# A nanobody against a bacterial toxin

The target is a bacterial toxin with the sequence MDYYKWNKEKNERLKTERGISFEQLTMHVERGDLLDIVTHSNQSKYPNQQVLVVEINNYVYLVPFIENENGKFLKTIIPSRKATRNYLGGKNGKNDTR

The starting nanobody, numbered sequentially like the target: QVQLVESGGGLVQAGGSLRLSCAASGRIDDLYAIGWFRQAQGKEREFVATIALFDGETYYTNSVKGRFTISRDDATNTVYLQMNSLKPEDTAIYYCAAILLDRADYSTDPSRYSYWGQGTQVTVSS

In silico complex, binder last:
Amino acid sequence: MDYYKWNKEKNERLKTERGISFEQLTMHVERGDLLDIVTHSNQSKYPNQQVLVVEINNYVYLVPFIENENGKFLKTIIPSRKATRNYLGGKNGKNDTR
Amino acid sequence: QVQLVESGGGLVQAGGSLRLSCAASGRIDDLYAIGWFRQAQGKEREFVATIALFDGETYYTNSVKGRFTISRDDATNTVYLQMNSLKPEDTAIYYCAAILLDRADYSTDPSRYSYWGQGTQVTVSS
């Protein structure tokens, strides 16, 4: 089990302004809703950052983080319409027939 | 602290094209999205387009869809607005604006944008 850390003031702002929290996000990761872990697309601006790709209620969130010996430090939670299409679009039956 | 500097405005005939640039400097890591607003004389500032810096997702107001393209150069921290098929009603001061990462949301509301450029004039003559 990974250890997750975050800035407490940031987490309170996420709860108040967007109705989402790092606790909610990590619960989904532990439930198996982690779809991918990718490197940050812009390494020149965000070196050493990776991104959790997490599904919550049929929508995809991107969570940039820095990892060290003490665990993953989560920076923020970013809703992504593009990632939702890319990771969940096949579930809508366009190219994936069961 | 973030500075946004627009360029590329000018006078162009209807049907013509212009490309606006927004150069961002400072603490770019703090930004969620960069967008464009415009303000015609006597009117309120209105949303034109925005691009999310993390995943490249774009949003456009309906009156510019198919004519304007917002894009980003990942290497230079510059956001572009390519404006094609320009009309006299596109005449306005165009402002670059940015949303902070801790307010991460797509918004057409100018009050959600924390940093603003100085504006660049676009004039489309008939």

Every structure and effect described here was computed, and none was measured.

## The surface around the toxin's Ile78 and Arg85

The first mutant combined Y32F and D102G. The binder's Tyr32, in CDR1, had rested against the toxin's Ile78, while Asp102, in CDR3, formed a salt bridge with the toxin's Arg13. The predicted verdict was a severely impaired binder, with no reliable docking position. A hydroxyl and a charge had disappeared together, so neither loss could be singled out. The starting design remained the incumbent.

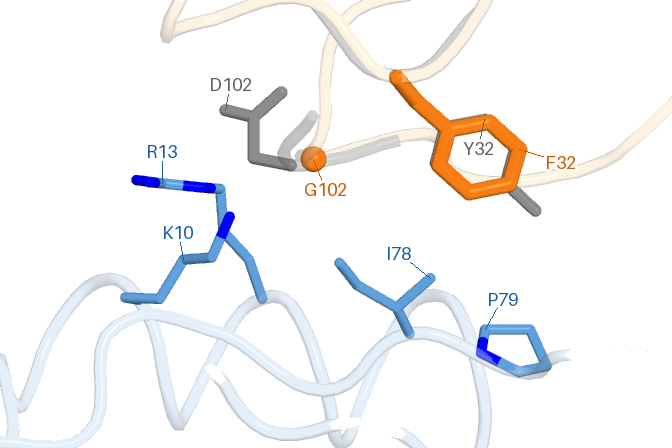
Y32F and D102G laid onto the earlier pose, with old side chains gray, new ones orange and the toxin's Lys10, Arg13, Ile78 and Pro79 blue. In every panel, a dashed line is a polar contact in that particular model; the text counts only contacts that most of the models share.

E57D shortened a CDR2 glutamate that lay against the toxin's Lys82 and paired with its Arg85. The bottom line was improved predicted binding, and this mutant became the incumbent. Asp57 kept those contacts and added a salt bridge to the toxin's Arg81. The shorter side chain probably held its carboxylate in a better position between the arginines.

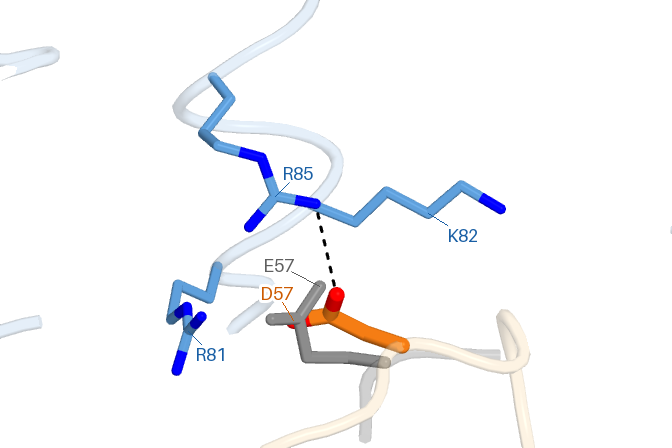
E57D beside the toxin's Arg81, Lys82 and Arg85.

Y32S removed the ring of Tyr32, which in the incumbent touched the toxin's Ile78 and hydrogen-bonded to its Pro79 backbone. When it came to predicted binding, things got much worse, and no credible complex emerged. Serine has a hydroxyl but little reach or packing surface, and this pose apparently depended on the full tyrosine.

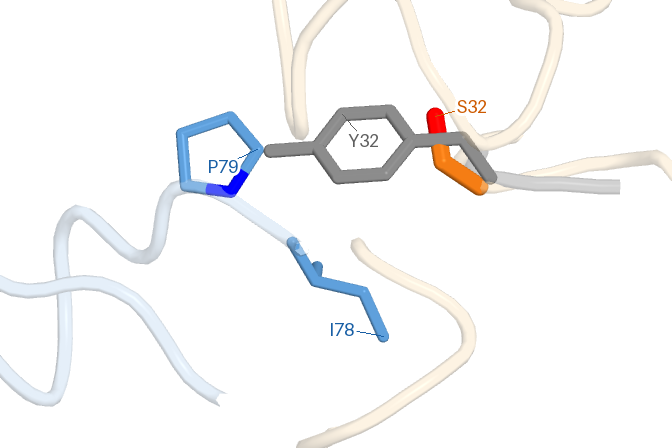
Y32S near the toxin's Ile78 and Pro79.

F54Y added a hydroxyl to Phe54 of CDR2. This ring nestled among the toxin's His40, Val51, Leu62, Pro64 and Ile78, with a backbone hydrogen bond to its Ser41. The sequence containing F54Y was predicted to bind more loosely. Tyr54 lost Val51, Leu62 and the Ser41 bond, suggesting that the polar tip kept the ring from settling into this largely hydrophobic pocket.

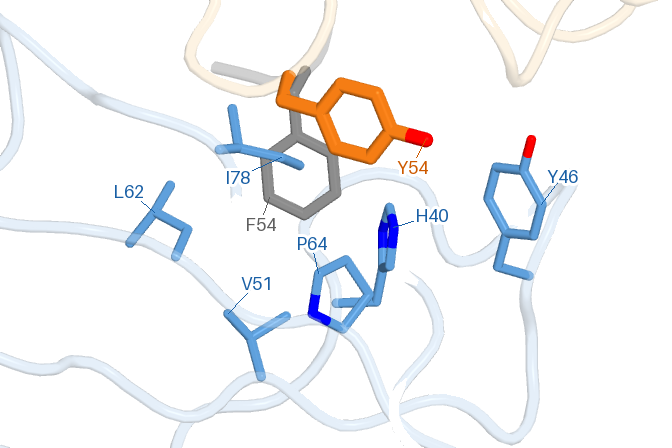
F54Y among the toxin's His40, Val51, Leu62, Pro64 and Ile78.

F54R put a long, charged side chain in place of the same pocket-filling ring. The computed effect was strongly unfavorable, and the binder found no convincing pose. Burying a charge among hydrocarbon side chains is costly, which likely compounded the loss of the ring.

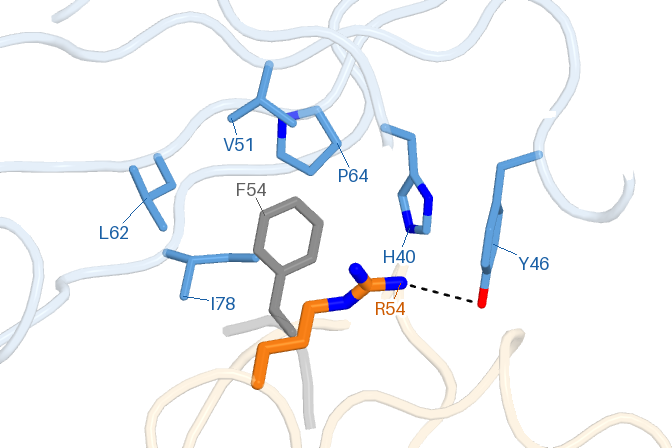
F54R with the toxin's His40, Val51, Leu62, Pro64 and Ile78.

## CDR3 and the neighboring loops

D102Y and A104N came together in CDR3, where Asp102 paired with the toxin's Arg13 and Ala104 leaned on its Pro79. The model's verdict was an impaired binder. Tyr102 met the toxin's Glu17 and made a backbone hydrogen bond with its Arg18, while Asn104 only grazed Arg18 and Pro79. The binder's Arg27 also came close to the like-charged Arg13. That repulsion or the missing salt bridge may have contributed, but the mutations could not be separated.

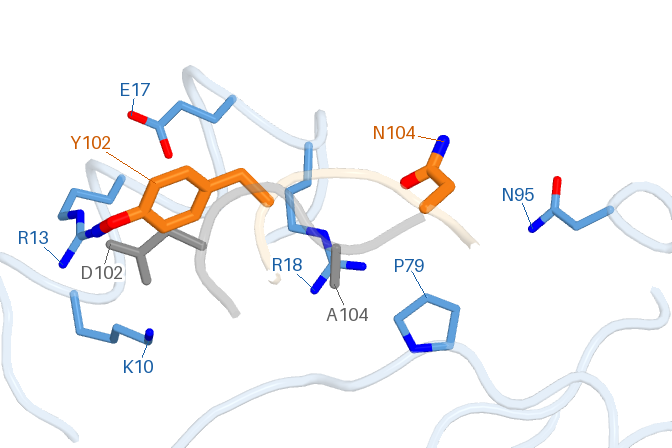
D102Y and A104N near the toxin's Arg13, Glu17, Arg18 and Pro79.

The next mutant paired F54I, at the pocket ring, with L101F, at a CDR3 leucine touching the toxin's Thr76. The bottom line was far poorer predicted binding, without a dependable pose. Branched isoleucine may have filled the pocket less well than a flat ring, though the extra bulk at binder position 101 could also have been responsible.

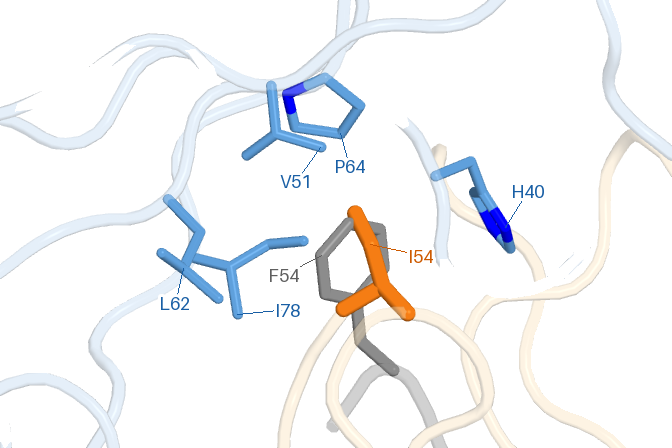
F54I beside the toxin's His40, Val51, Leu62, Pro64 and Ile78.

D57E restored the longer acid facing the toxin's Arg81, Lys82 and Arg85, and S107G trimmed a CDR3 serine with no persistent toxin contact. For this pair, predicted binding got worse. Glu57 bridged both arginines and Gly107 made no lasting contact, so the contacts did not explain the decline. It did agree with the earlier preference for aspartate.

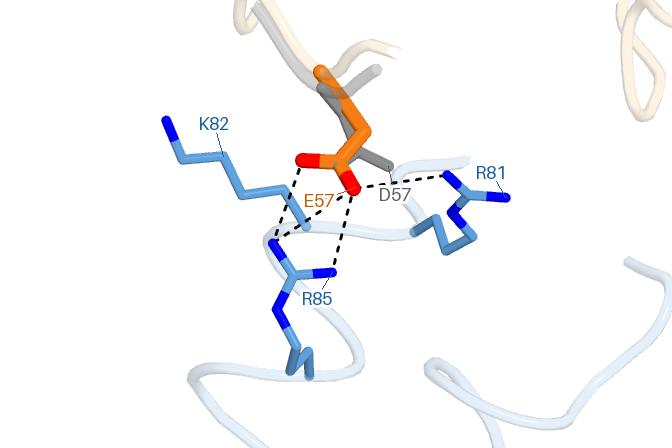
D57E facing the toxin's Arg81, Lys82 and Arg85.

A104K lengthened the alanine resting on the toxin's Pro79. The mutant was predicted to bind about as tightly as the incumbent and was not kept. Its pose shifted, with Lys104 retaining Pro79 and gaining a backbone hydrogen bond with the toxin's Tyr59. The binder's Tyr32 left Ile78 and Pro79 for the toxin's Arg81 backbone, and its Leu101 met the toxin's Arg18. Meanwhile, the binder's Asp29 lost a bond to the toxin's Tyr46, and its Arg27 approached the toxin's Arg13. Gains and losses seemed to cancel.

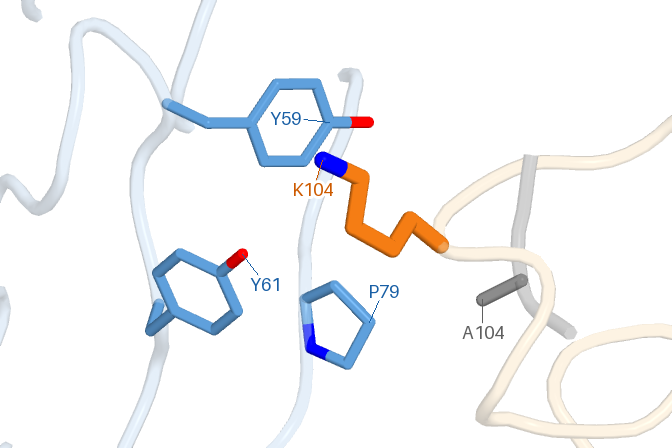
A104K near the toxin's Tyr59, Tyr61 and Pro79, with the old binder laid onto the new pose.

L31D placed an acid at a CDR1 position that had no stable toxin contact, while A104G removed the methyl touching the toxin's Pro79. The predicted effect was favorable, and this became the incumbent. In a shifted pose, Asp31 formed salt bridges with the toxin's Lys10 and Arg18 and hydrogen-bonded to its Thr76. Gly104 made the backbone bond with Tyr59. The binder's Asp30 replaced Asp29 at the toxin's Tyr46, Tyr32 released Ile78 and Pro79, and framework Arg72 drew near the toxin's like-charged Lys45. An acid meeting a basic patch was a plausible source of the gain, although neither mutation was tested alone.

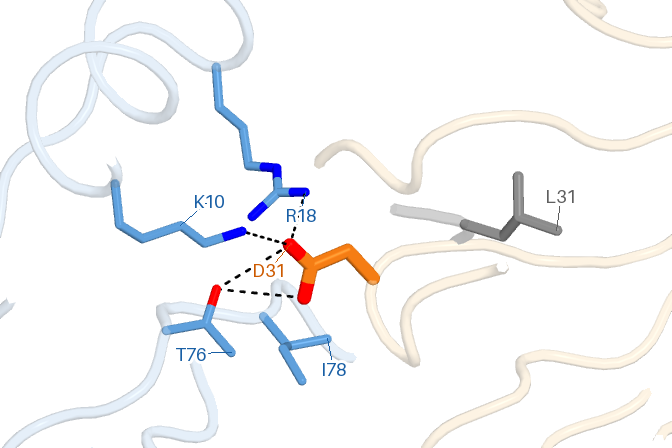
L31D with the toxin's Lys10, Arg18, Thr76 and Ile78, the old binder laid onto the new pose.

## Contacts near the toxin's Tyr59, Arg18 and Arg81

D57E, at the acid bridging the toxin's Arg81 and Arg85, was next combined with R103K. Arg103 of CDR3 lay on the toxin's Tyr59 and hydrogen-bonded to the backbone of its Ile56 and Asn57. The computed verdict was a greatly impaired binder. Glu57 kept its bridges and added a bond to the toxin's Lys82 backbone, but Lys103 retained only Tyr59, and Phe54 lost touch with the toxin's Val51. Lysine preserves the charge without arginine's fan of hydrogen-bond donors, which may have mattered alongside the longer acid.

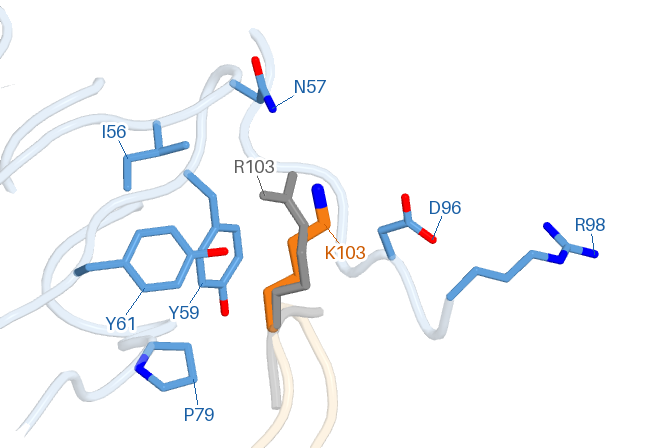
R103K near the toxin's Ile56, Asn57 and Tyr59.

D102Q neutralized and lengthened an aspartate that now only brushed the toxin's Arg18, Tyr59 and Pro79. The bottom line was better predicted binding, making this the incumbent. Gln102 hydrogen-bonded to the toxin's Glu17 backbone. In the framework, Arg72 moved away from the toxin's Lys45, and Asp74 lost a bond to its Asn42. With the old Arg13 salt bridge already gone, a neutral donor probably suited this spot beside an acidic residue better.

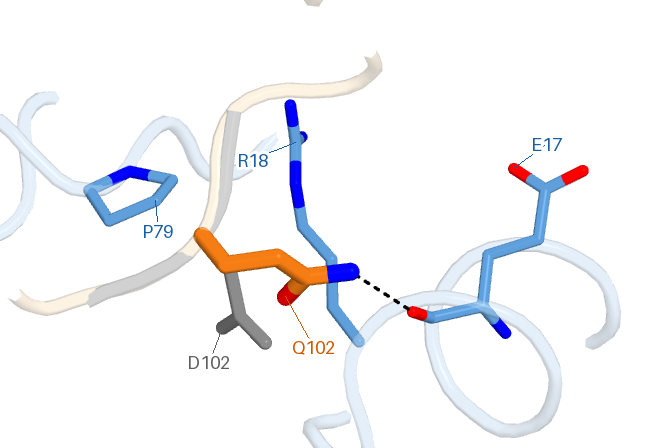
D102Q beside the toxin's Glu17, Arg18 and Pro79.

D57Y replaced the acid between the toxin's Arg81 and Arg85, and L101N replaced a leucine that packed against its Pro79 and made a backbone bond with its Arg18. Here predicted binding got much worse, leaving no trustworthy pose. The mutant gave up charge pairing and a hydrophobic side chain at once, and either might have sufficed.

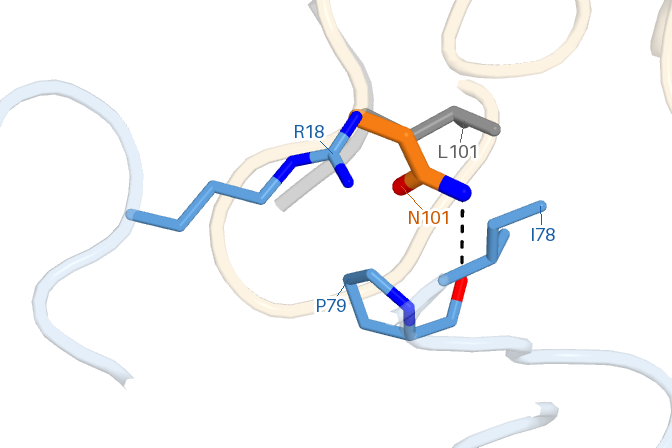
L101N near the toxin's Arg18, Ile78 and Pro79.

D30N neutralized a CDR1 acid that by now merely skimmed the toxin's His40, Tyr46 and Ile78. It came with R103H, at the arginine lying on the toxin's Tyr59 and bonded to its Ile56 and Asn57 backbone. This sequence was expected to bind more loosely. Asn30 packed and hydrogen-bonded with Tyr46, but His103, like lysine, kept only Tyr59. The lost backbone bonds were again the likelier cause.

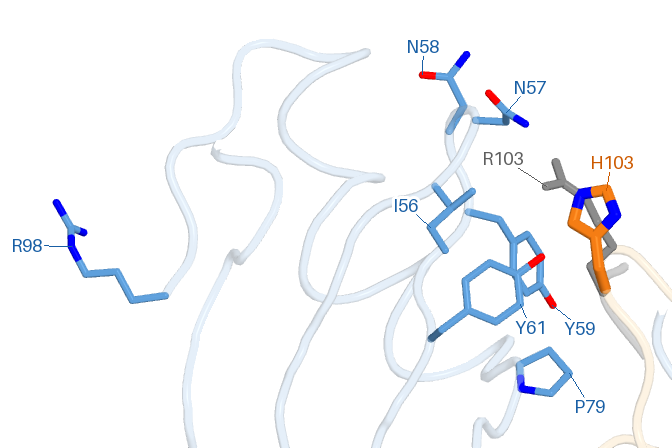
R103H beside the toxin's Ile56, Asn57 and Tyr59.

D30G removed that lightly engaged acid, and F54P replaced the ring in the toxin's hydrophobic pocket. The modelled effect was very unfavorable. Gly30 just grazed the toxin's Ile78, and Pro54 held no lasting contact. The binder's Asp31 also stopped packing on the toxin's Thr76, and its Arg103 lost the Ile56 bond. The vacated pocket was the chief suspect, given the single mutations of Phe54.

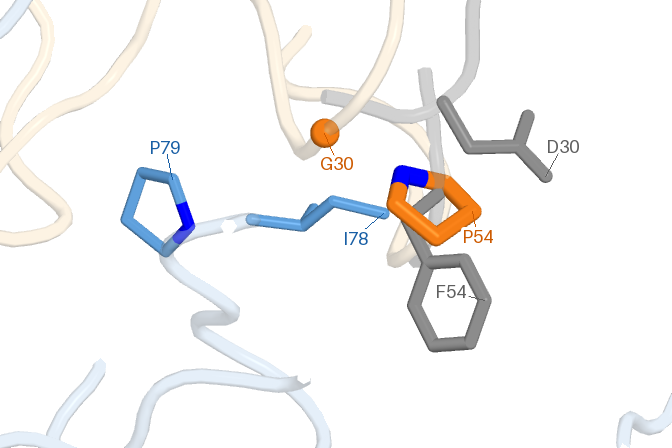
F54P and D30G near the toxin's Ile78 and Pro79, with the old binder laid onto the new pose.

Q102R put a positive charge on the glutamine bonded to the toxin's Glu17 backbone. The predicted verdict was a weaker binder. Arg102 made the same bond, so the contacts offered no explanation, although repulsion from the toxin's nearby Arg18 was conceivable.

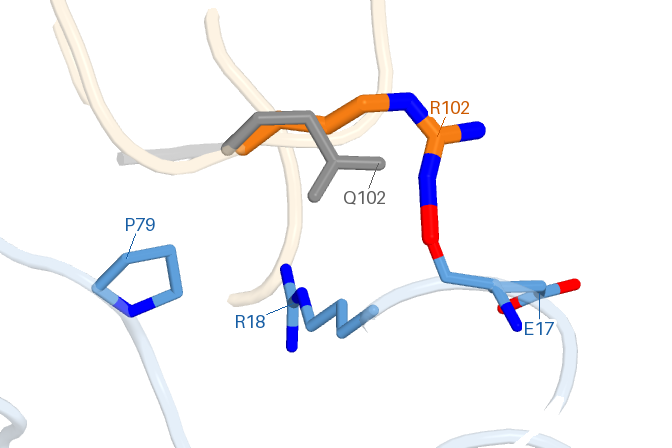
Q102R with the toxin's Glu17, Arg18 and Pro79.

G104L added a branched side chain to the glycine whose backbone bonded with the toxin's Tyr59. The bottom line was poorer computed binding. Leu104 had no persistent contact, and the binder's Tyr106 came off the toxin's Arg81. Leucine may have disturbed the loop's fit, though size alone was an incomplete explanation, since lysine had made the Tyr59 bond in an earlier background.

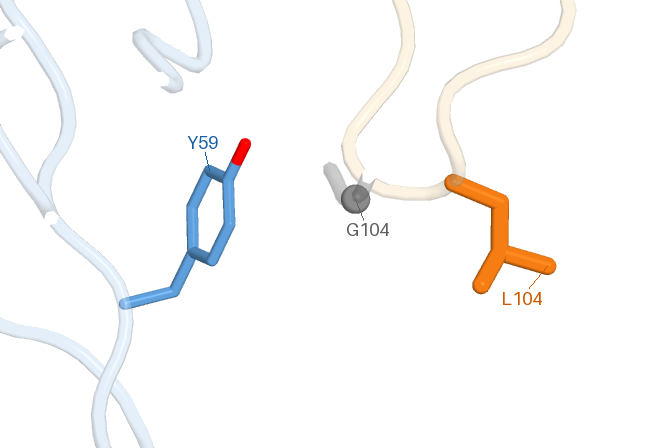
G104L near the toxin's Tyr59.

L101A shortened the leucine contacting the toxin's Arg18 and Pro79, while Y106F removed the hydroxyl from a CDR3 ring lying against its Arg81. With these, predicted binding got worse. Both new residues kept those contacts, but Gln102 lost its bond to the toxin's Glu17. The loop may have been less well supported, through either mutation.

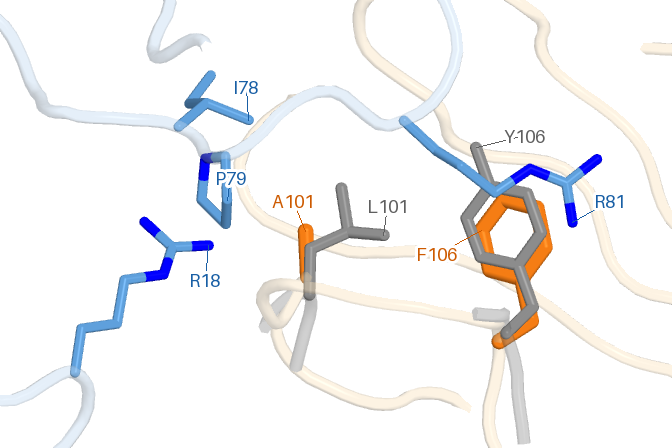
L101A and Y106F with the toxin's Arg18, Ile78, Pro79 and Arg81.

## What the toxin wants from a binder

The best design carried L31D, E57D, D102Q and A104G. It had a confidently modelled interface and was predicted to bind far better than the start.

Final sequence: QVQLVESGGGLVQAGGSLRLSCAASGRIDDDYAIGWFRQAQGKEREFVATIALFDGDTYYTNSVKGRFTISRDDATNTVYLQMNSLKPEDTAIYYCAAILLQRGDYSTDPSRYSYWGQGTQVTVSS

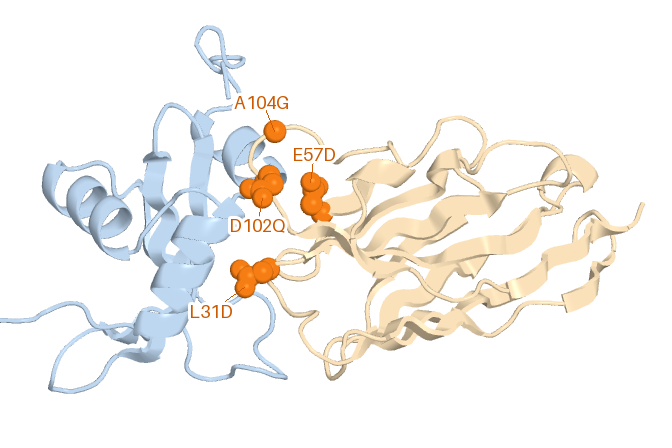
The final complex, with the toxin pale blue, the binder pale orange and side chains that differ from the start as orange spheres.

The predictions favored phenylalanine at binder position 54, filling the toxin's pocket of His40, Val51, Leu62, Pro64 and Ile78. They also favored short acids at the toxin's basic patches: Asp31 facing Lys10 and Arg18, and Asp57 facing Arg81 and Arg85. The binder's Asp55, bonded to the toxin's Ser80 and Lys82, and its Asp105, paired with Arg81, supported this arrangement but were never varied.

In CDR3, the predictions favored neutral Gln102 at the toxin's Glu17 backbone, Arg103 reaching its Ile56 and Asn57 backbone, and Gly104 beside its Tyr59. Leu101 and Tyr106 appeared worth retaining, although they were only changed in double mutants, as was Arg103. The changes to avoid, by these predictions, were polar or charged groups in the Phe54 pocket, a longer acid at binder position 57, arginine at 102, leucine at 104 and, at least in the original pose, loss of the Tyr32 ring.